# Nanobody design against an SRPBCC domain protein

The target is an SRPBCC domain-containing protein from Flavobacterium sp.

Target sequence: MTTVSTTIKNKTVAEVWEFFTNPKHVINWNFAGEDWHCPKAENQLEVGKSFTYRMEAKDGESGFNFTGIYTEIEPFSKINYVLADERKILITFTEIENGIEIIEKFDPENENPENLQQEGWQMILNNLKKYIEKN

Starting nanobody, numbered sequentially: EVQLVESGGGLVQAGESLRLSCAASGSILSIYDVGWYRQPPGKQREGVAAIGPTGITWYAESVKGRFAISKANAKNTVYLQMNSLRPEDTAVYYCKVWRFSISYWGQGTQVTVSS

This is the structural model for those sequences.
């Protein structure tokens, strides 16, 4: 599995969880790079239910839906889900001295280089950090 | 729609060099990952080299130190410099751009390395 992580300063785990899971917030951070945006998000945060986040390039040329099905949820602590191709994503939220650590572990797909996949996932986490810390 | 056109393929002898080019439609090289893939005769397509929008690179182990990927964003062009070519580098070379589940392919250019 490939790992990305970030730390959120001056927020409680309940606040970070709300920013991470509520679609009204997700549309503000769930994109990889400044030339992308997330115009629509839906999330049924229950095991066996799904989320769908729309990602679009700002140039209007490309877009796709990112969809997962939840396999495990521990409120304020853990979210696990699978993609349509059964790749797993494991997310943990941990209280630390000066905030919240978010760790995401994911199964890389085999077609494209892993380090470039890691960069894309890390960019999204970086957007999340920026968004949370300004709100 | 992203369009990709490869050029620079050909027949060369082992030890020689070639430079492949991939012209992309629009200003896309700052948005997508881009790379070169190849399909050797009778084998599955495999990754060769890639470069991300921020300049992070990747190389297959078999080409490290011999091949170099670069891009000129102002020209919407990605390059593959192939040095010290070997007969096992013989393949159709494809340009690809991608981001997560979206990808676009060029039509390919033949590279043949004779011994």
């Amino acid at each position: 599995m490939t790992t990305v992580s970030t730390t959120i300063k001056n927020k409680t785990v309940a606040e970070v969880w709300e920013f991470f899971t509520n679609p009204k917030h997700v549309i503000n951070w769930n994109f990889a790079g400044e030339d992308w945006h997330c115009p629509k998000a839906e999330n049924q945060l229950e095991v066996g239910k799904s989320f769908t986040y729309r990602m679009e390039a700002k140039d209007g040329e490309s877009g796709f839906n990112f969809t997962g099905i939840y396999t495990e949820i521990e409120p304020f602590s853990k979210i696990n889900y699978v993609l349509a191709d059964e790749r797993k994503i494991l997310i943990t939220f941990t209280e630390i001295e000066n905030g919240i650590e978010i760790i995401e572990k994911f199964d890389p797909e085999n077609e494209n280089p892993e380090n470039l996949q890691q960069e894309g996932w890390q960019m999204i986490l970086n957007n999340l950090k920026k968004y949370i810390e300004k709100n | 729609e992203v369009q990709l056109v490869e050029s620079g393929g050909g027949l060369v002898q082992a030890g020689e060099s070639l430079r492949l080019s991939c012209a992309a439609s629009g200003s896309i090289l700052s948005i997508y990952d881009v790379g070169w893939y190849r399909q050797p005769p009778g084998k599955q397509r495999e990754g060769v080299a890639a470069i991300g929008p921020t300049g992070i690179t990747w190389y297959a182990e078999s080409v490290k130190g011999r091949f170099a990927i670069s891009k000129a964003n102002a020209k919407n062009t990605v390059y593959l410099q192939m040095n010290s070519l070997r007969p096992e580098d013989t393949a159709v070379y494809y340009c690809k751009v991608w981001r997560f589940s979206i990808s676009y392919w060029g039509q390919g250019t033949q590279v043949t390395v004779s011994s």

Every structure and effect described here comes from computation, and none is measured.

## Round 1

A50S + G52Y alters two CDR2 residues that graze target L116, with P113 and E119 respectively. Compared with the starting parent, the pair produces much looser predicted binding. No reliable pose emerges; tyrosine may be too bulky for a glycine's place.

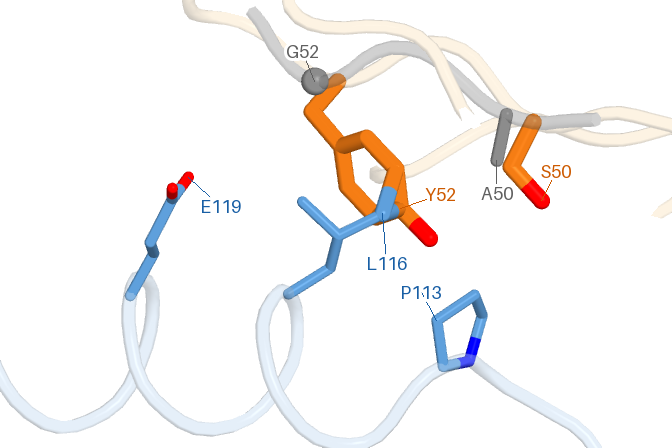
G52Y and A50S near target P113, L116 and E119, with old side chains gray, new ones orange and target residues blue. Each close-up shows one of several predicted models, with close polar atoms joined by dashes; only those that persist from model to model count as bonds in the text.

## Round 2

R99L + I102P changes CDR3, where arginine hydrogen-bonds to the target's A32 backbone and rests on W36, and isoleucine covers target S62, G63 and F64. Here predicted binding falls. Leucine reaches only F64, proline makes no lasting contact, and neighboring hydrogen bonds disappear, perhaps because proline reshapes the loop.

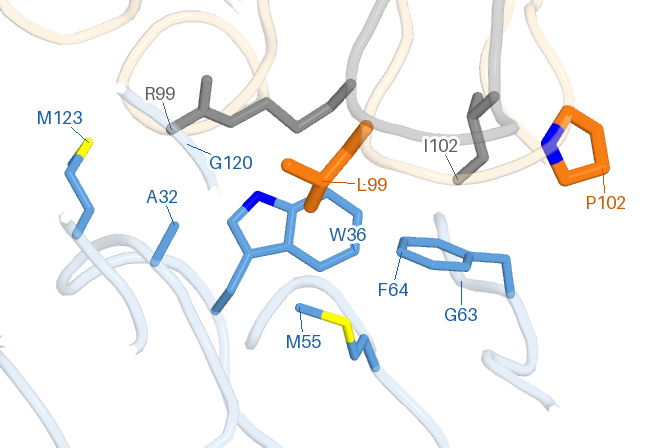
R99L and I102P near target A32, W36, G63 and F64.

## Round 3

In I31K + W58D, the CDR1 isoleucine lies against target D35 and W36, and the CDR2 tryptophan against target P113 and N115. The predicted change in binding is an increase, making this the parent. Lysine keeps the backbone hydrogen bond to W36 and adds salt bridges to target D59 and E61, while aspartate retains only P113. Matching that acidic patch with positive charge probably helps.

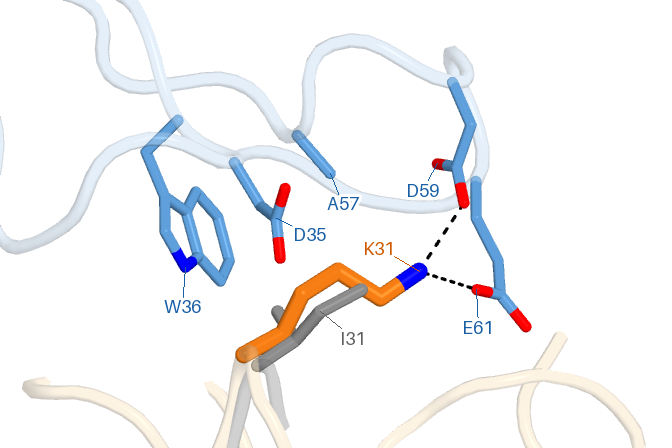
I31K near target D35, W36, D59 and E61.

## Round 4

S30N + D58E replaces a serine hydrogen-bonded to target D35 and an aspartate touching target P113. The pair produces much looser predicted binding than the parent. Glutamate gains a hydrogen bond to target N115, but asparagine only brushes D35 and binder K31 loses its bridge to E61. These losses hardly explain so large a drop.

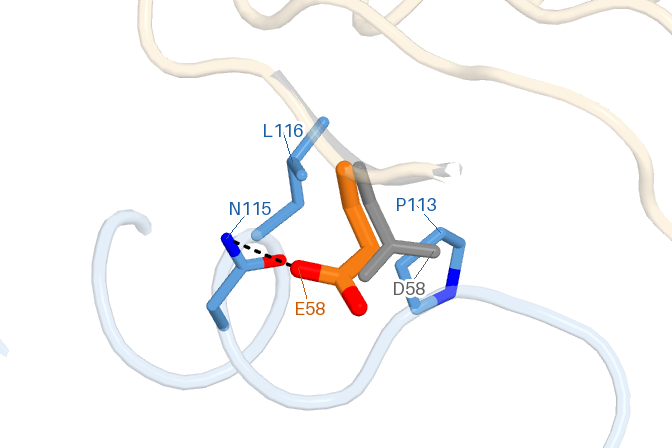
D58E near target P113, N115 and L116.

## Round 5

G52S + I56L concerns a glycine that skims target L116 and E119 and an isoleucine resting on E119. Here predicted binding rises, and both replacements are kept. Serine meets L116 and hydrogen-bonds to E119, while leucine spans target N115, L116 and E119. Together they seem to fit this helix more closely.

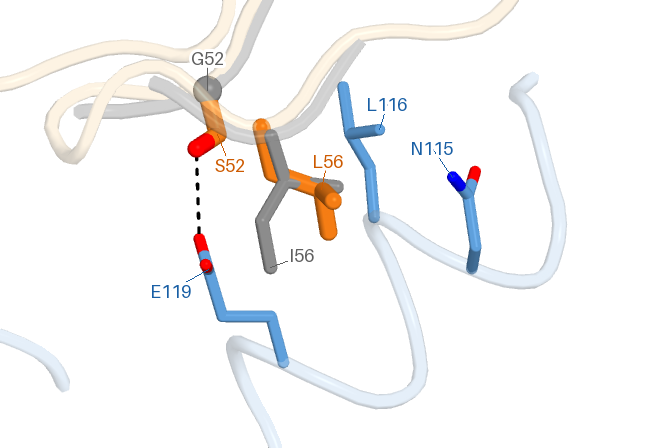
I56L and G52S near target N115, L116 and E119.

## Round 6

Y32H + L56A replaces that leucine and a tyrosine that lies against target W36 and hydrogen-bonds to S62. The predicted change is a decrease in binding. Histidine preserves both contacts, whereas alanine scarcely reaches the helix, so lost packing at binder position 56 is the likelier cause.

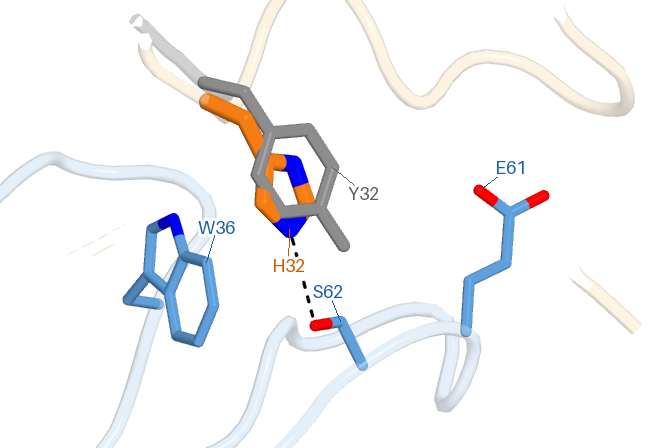
Y32H near target W36, E61 and S62.

## Round 7

S30R + R99H revisits the serine bonded to target D35 and the arginine contacting target A32 and W36. The pair produces tighter predicted binding and becomes the parent. R30 forms a salt bridge with D35, and H99 nestles against target A32, W36 and F64. Either charge pairing or a ring among aromatics could account for the gain.

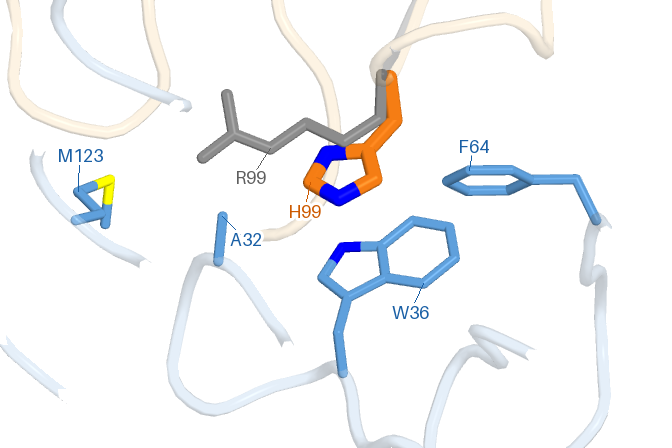
R99H near target A32, W36 and F64.

## Round 8

R30K + K96H changes two salt-bridging residues: arginine pairs with target D35, and the CDR3 lysine with target E111 while hydrogen-bonding to N112. Here predicted binding holds about steady, and the parent stays. Both bridges vanish, but histidine keeps the N112 bond. Binder R45 now pairs with E111, possibly compensating.

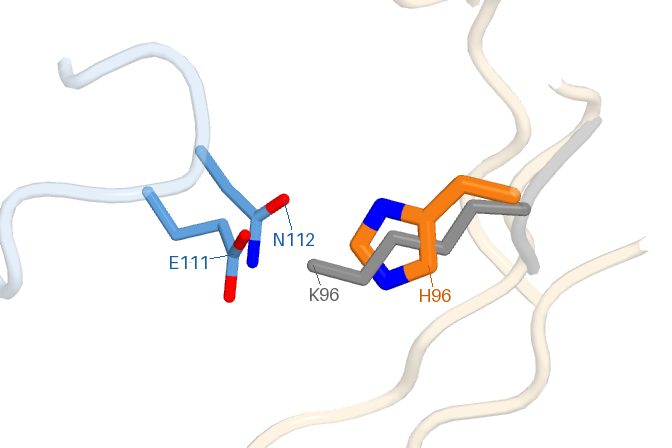
K96H near target E111 and N112.

## Round 9

In Y32I + D33L, tyrosine contacts target W36 and hydrogen-bonds to E61 and S62, while aspartate touches target L116, close to the like-charged E119. The predicted change is a large decrease in binding. Both new side chains find hydrophobic partners, but the pose shifts and binder R30 and K31 each lose a bridge. The tyrosine's hydrogen bonds may help position CDR1.

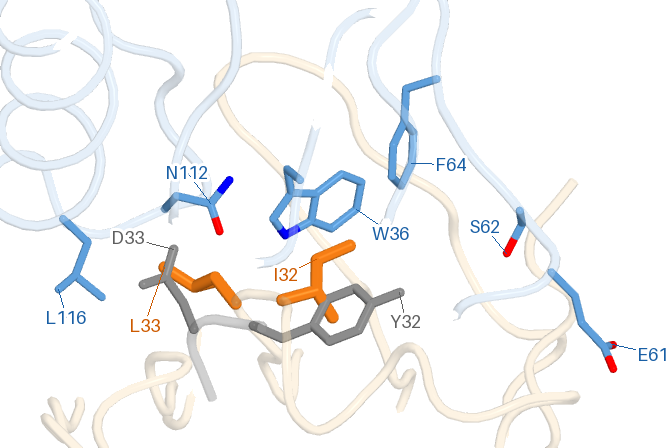
Y32I and D33L near target W36, E61, S62, F64 and L116.

## Round 10

S52G + F100R removes the serine bonded to target E119 and a CDR3 phenylalanine surrounded by target A32, F64, G120, W121 and I124. The pair produces looser predicted binding than the parent. Glycine loses the hydrogen bond, and arginine touches only F64. A charged group probably suits this hydrophobic pocket poorly.

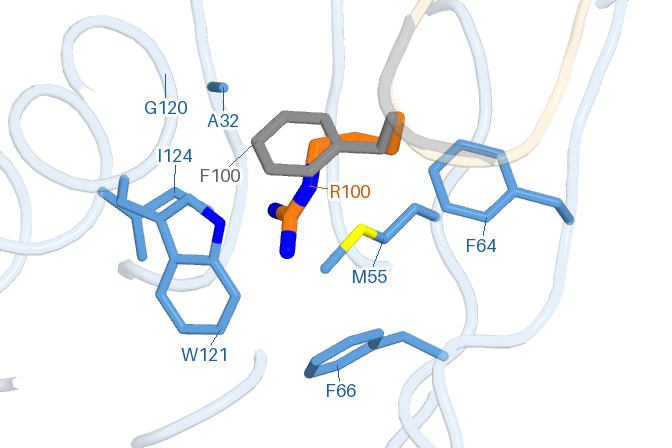
F100R near target A32, F64, G120, W121 and I124.

## Round 11

R30H + D33V replaces the arginine paired with target D35 and the aspartate beside target L116 and E119. Here predicted binding stays about level, so the parent remains. Histidine touches D35 without a salt bridge, and valine just grazes L116. Relief of repulsion from E119 may offset the losses.

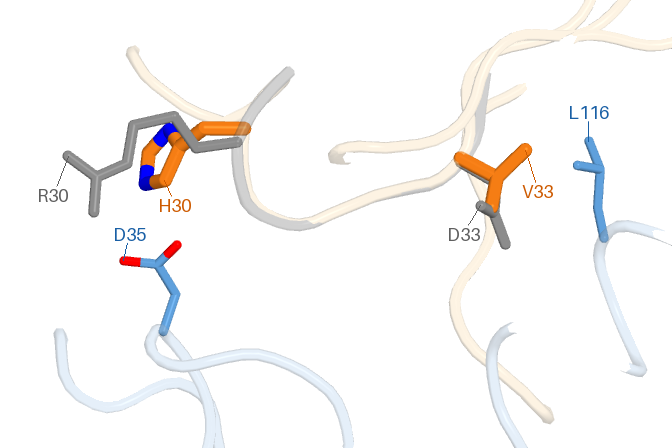
R30H and D33V near target D35 and L116.

## Round 12

S52V + T57V alters two CDR2 residues: serine hydrogen-bonds to target E119, and threonine's backbone to target N115. The predicted change is a large decrease in binding. Both bonds disappear, although V52 still touches target L116. Valine lacks a hydroxyl, and the lost backbone bond suggests the loop also moves.

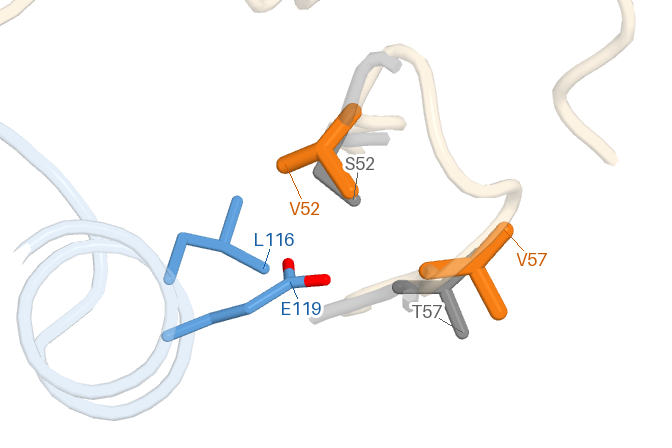
S52V and T57V near target L116 and E119.

## Round 13

Y32Q + A50L replaces the tyrosine contacting target W36, E61 and S62 and an alanine resting against target P113. The pair produces much looser predicted binding than the parent. With no trustworthy pose, neither the missing ring nor crowding by leucine can be singled out.

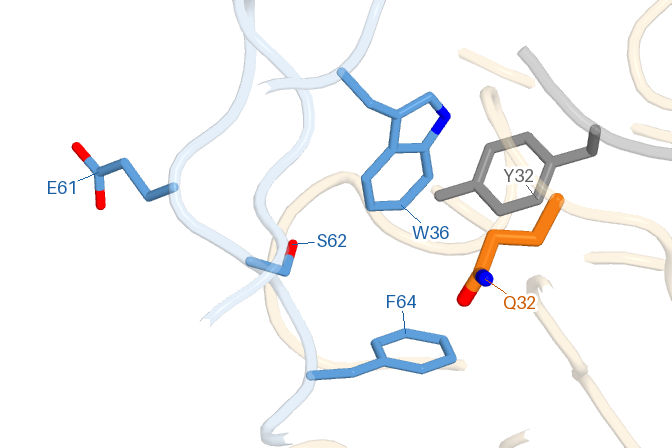
Y32Q near target W36, E61, S62 and F64.

## Round 14

W98Q + F100L changes the tryptophan covering target N112, P113 and L116 and the phenylalanine in the hydrophobic pocket. Here predicted binding falls sharply. Glutamine touches N112 and hydrogen-bonds to target E109, while leucine reaches only target M55 and F64. Binder Y37 and K96 lose their bonds to N112. The smaller side chains probably cannot cover what the rings did.

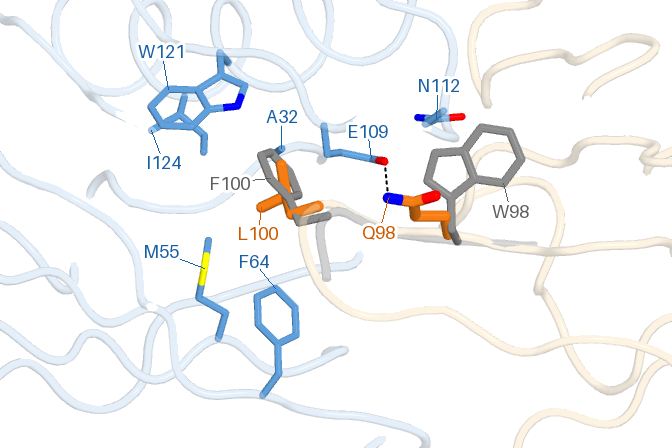
F100L and W98Q near target M55, F64, E109, N112, W121 and I124.

## Round 15

In L56Y + H99I, leucine spans target N115, L116 and E119, and histidine meets target A32, W36 and F64. The predicted change is a large decrease in binding. No dependable pose remains to explain it, though tyrosine may crowd the helix or isoleucine may substitute poorly for a flat side chain.

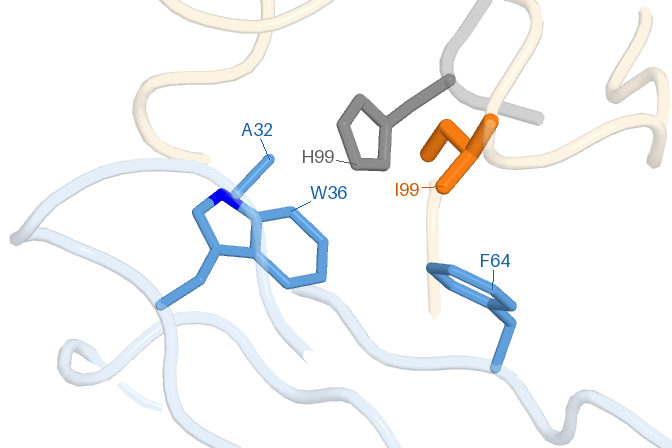
H99I near target A32, W36 and F64.

## Round 16

A50I + I51L replaces the alanine against target P113 and an isoleucine that only skims target L116. The pair produces much looser predicted binding than the parent. I50 adds contact with L116, but L51 has no stable target partner, and binder Y37, T54 and L56 each lose a contact. Extra bulk may displace these neighbors.

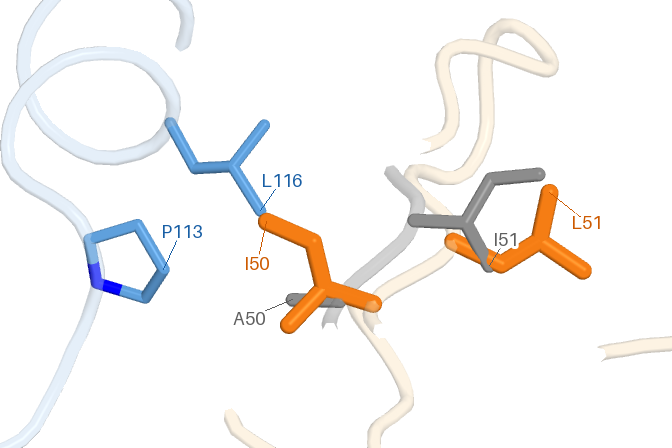
A50I and I51L near target P113 and L116.

## Round 17

Y32A + S52Y replaces the tyrosine contacting target W36, E61 and S62 and the serine contacting target L116 and E119. Here predicted binding drops steeply. The pose shifts: alanine touches target F64, the new tyrosine finds no lasting partner, and the binder's bridges to target D35 and D59 break. Both CDR1 and CDR2 appear to lose their footing.

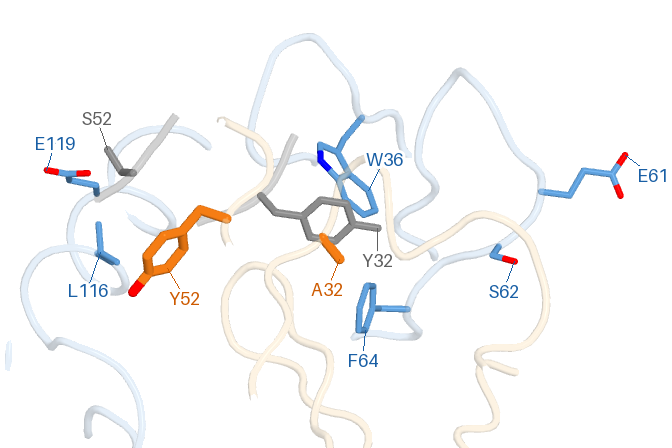
Y32A and S52Y near target W36, E61, S62, F64, L116 and E119.

## What this target wants

The best design is the parent from round 7, carrying S30R + I31K + G52S + I56L + W58D + R99H. It has a confidently modelled interface and far tighter predicted binding than the start.

Final sequence: EVQLVESGGGLVQAGESLRLSCAASGSILRKYDVGWYRQPPGKQREGVAAISPTGLTDYAESVKGRFAISKANAKNTVYLQMNSLRPEDTAVYYCKVWHFSISYWGQGTQVTVSS

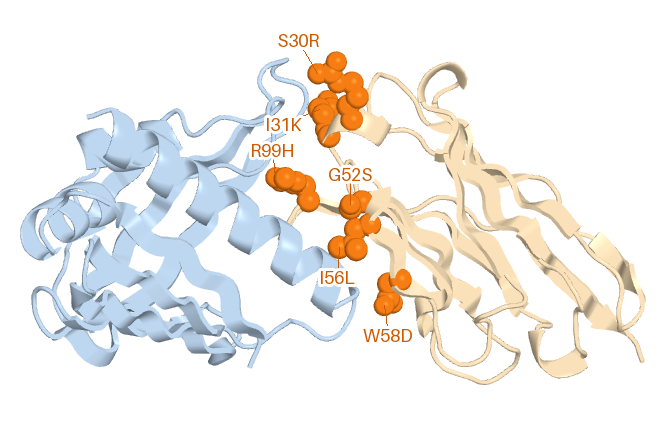
The final complex, with the target pale blue, the binder pale orange and side chains that differ from the start as orange spheres.

Because replacements come in pairs, individual preferences are inferences. In CDR1, the predictions favor K31 facing the target's acidic D59 and E61, and Y32 beside target W36 and S62. Binder position 30 is more forgiving, since designs with lysine or histidine match the one with arginine.

In CDR2, they favor a small A50, a hydrogen-bonding S52 and a medium-sized hydrophobic L56 along target P113 to E119, supported by binder T54 and T57. In CDR3, they favor rings: W98 over target P113 and L116, H99 beside target W36, and F100 in the pocket lined by target F64, W121 and I124. Binder Y37 and K96 supply polar contacts to target E111 and N112.

The predictions argue against replacing binder A50, putting bulk at 52, using alanine or tyrosine at 56, and giving up the aromatic side chains at 32, 98 and 100.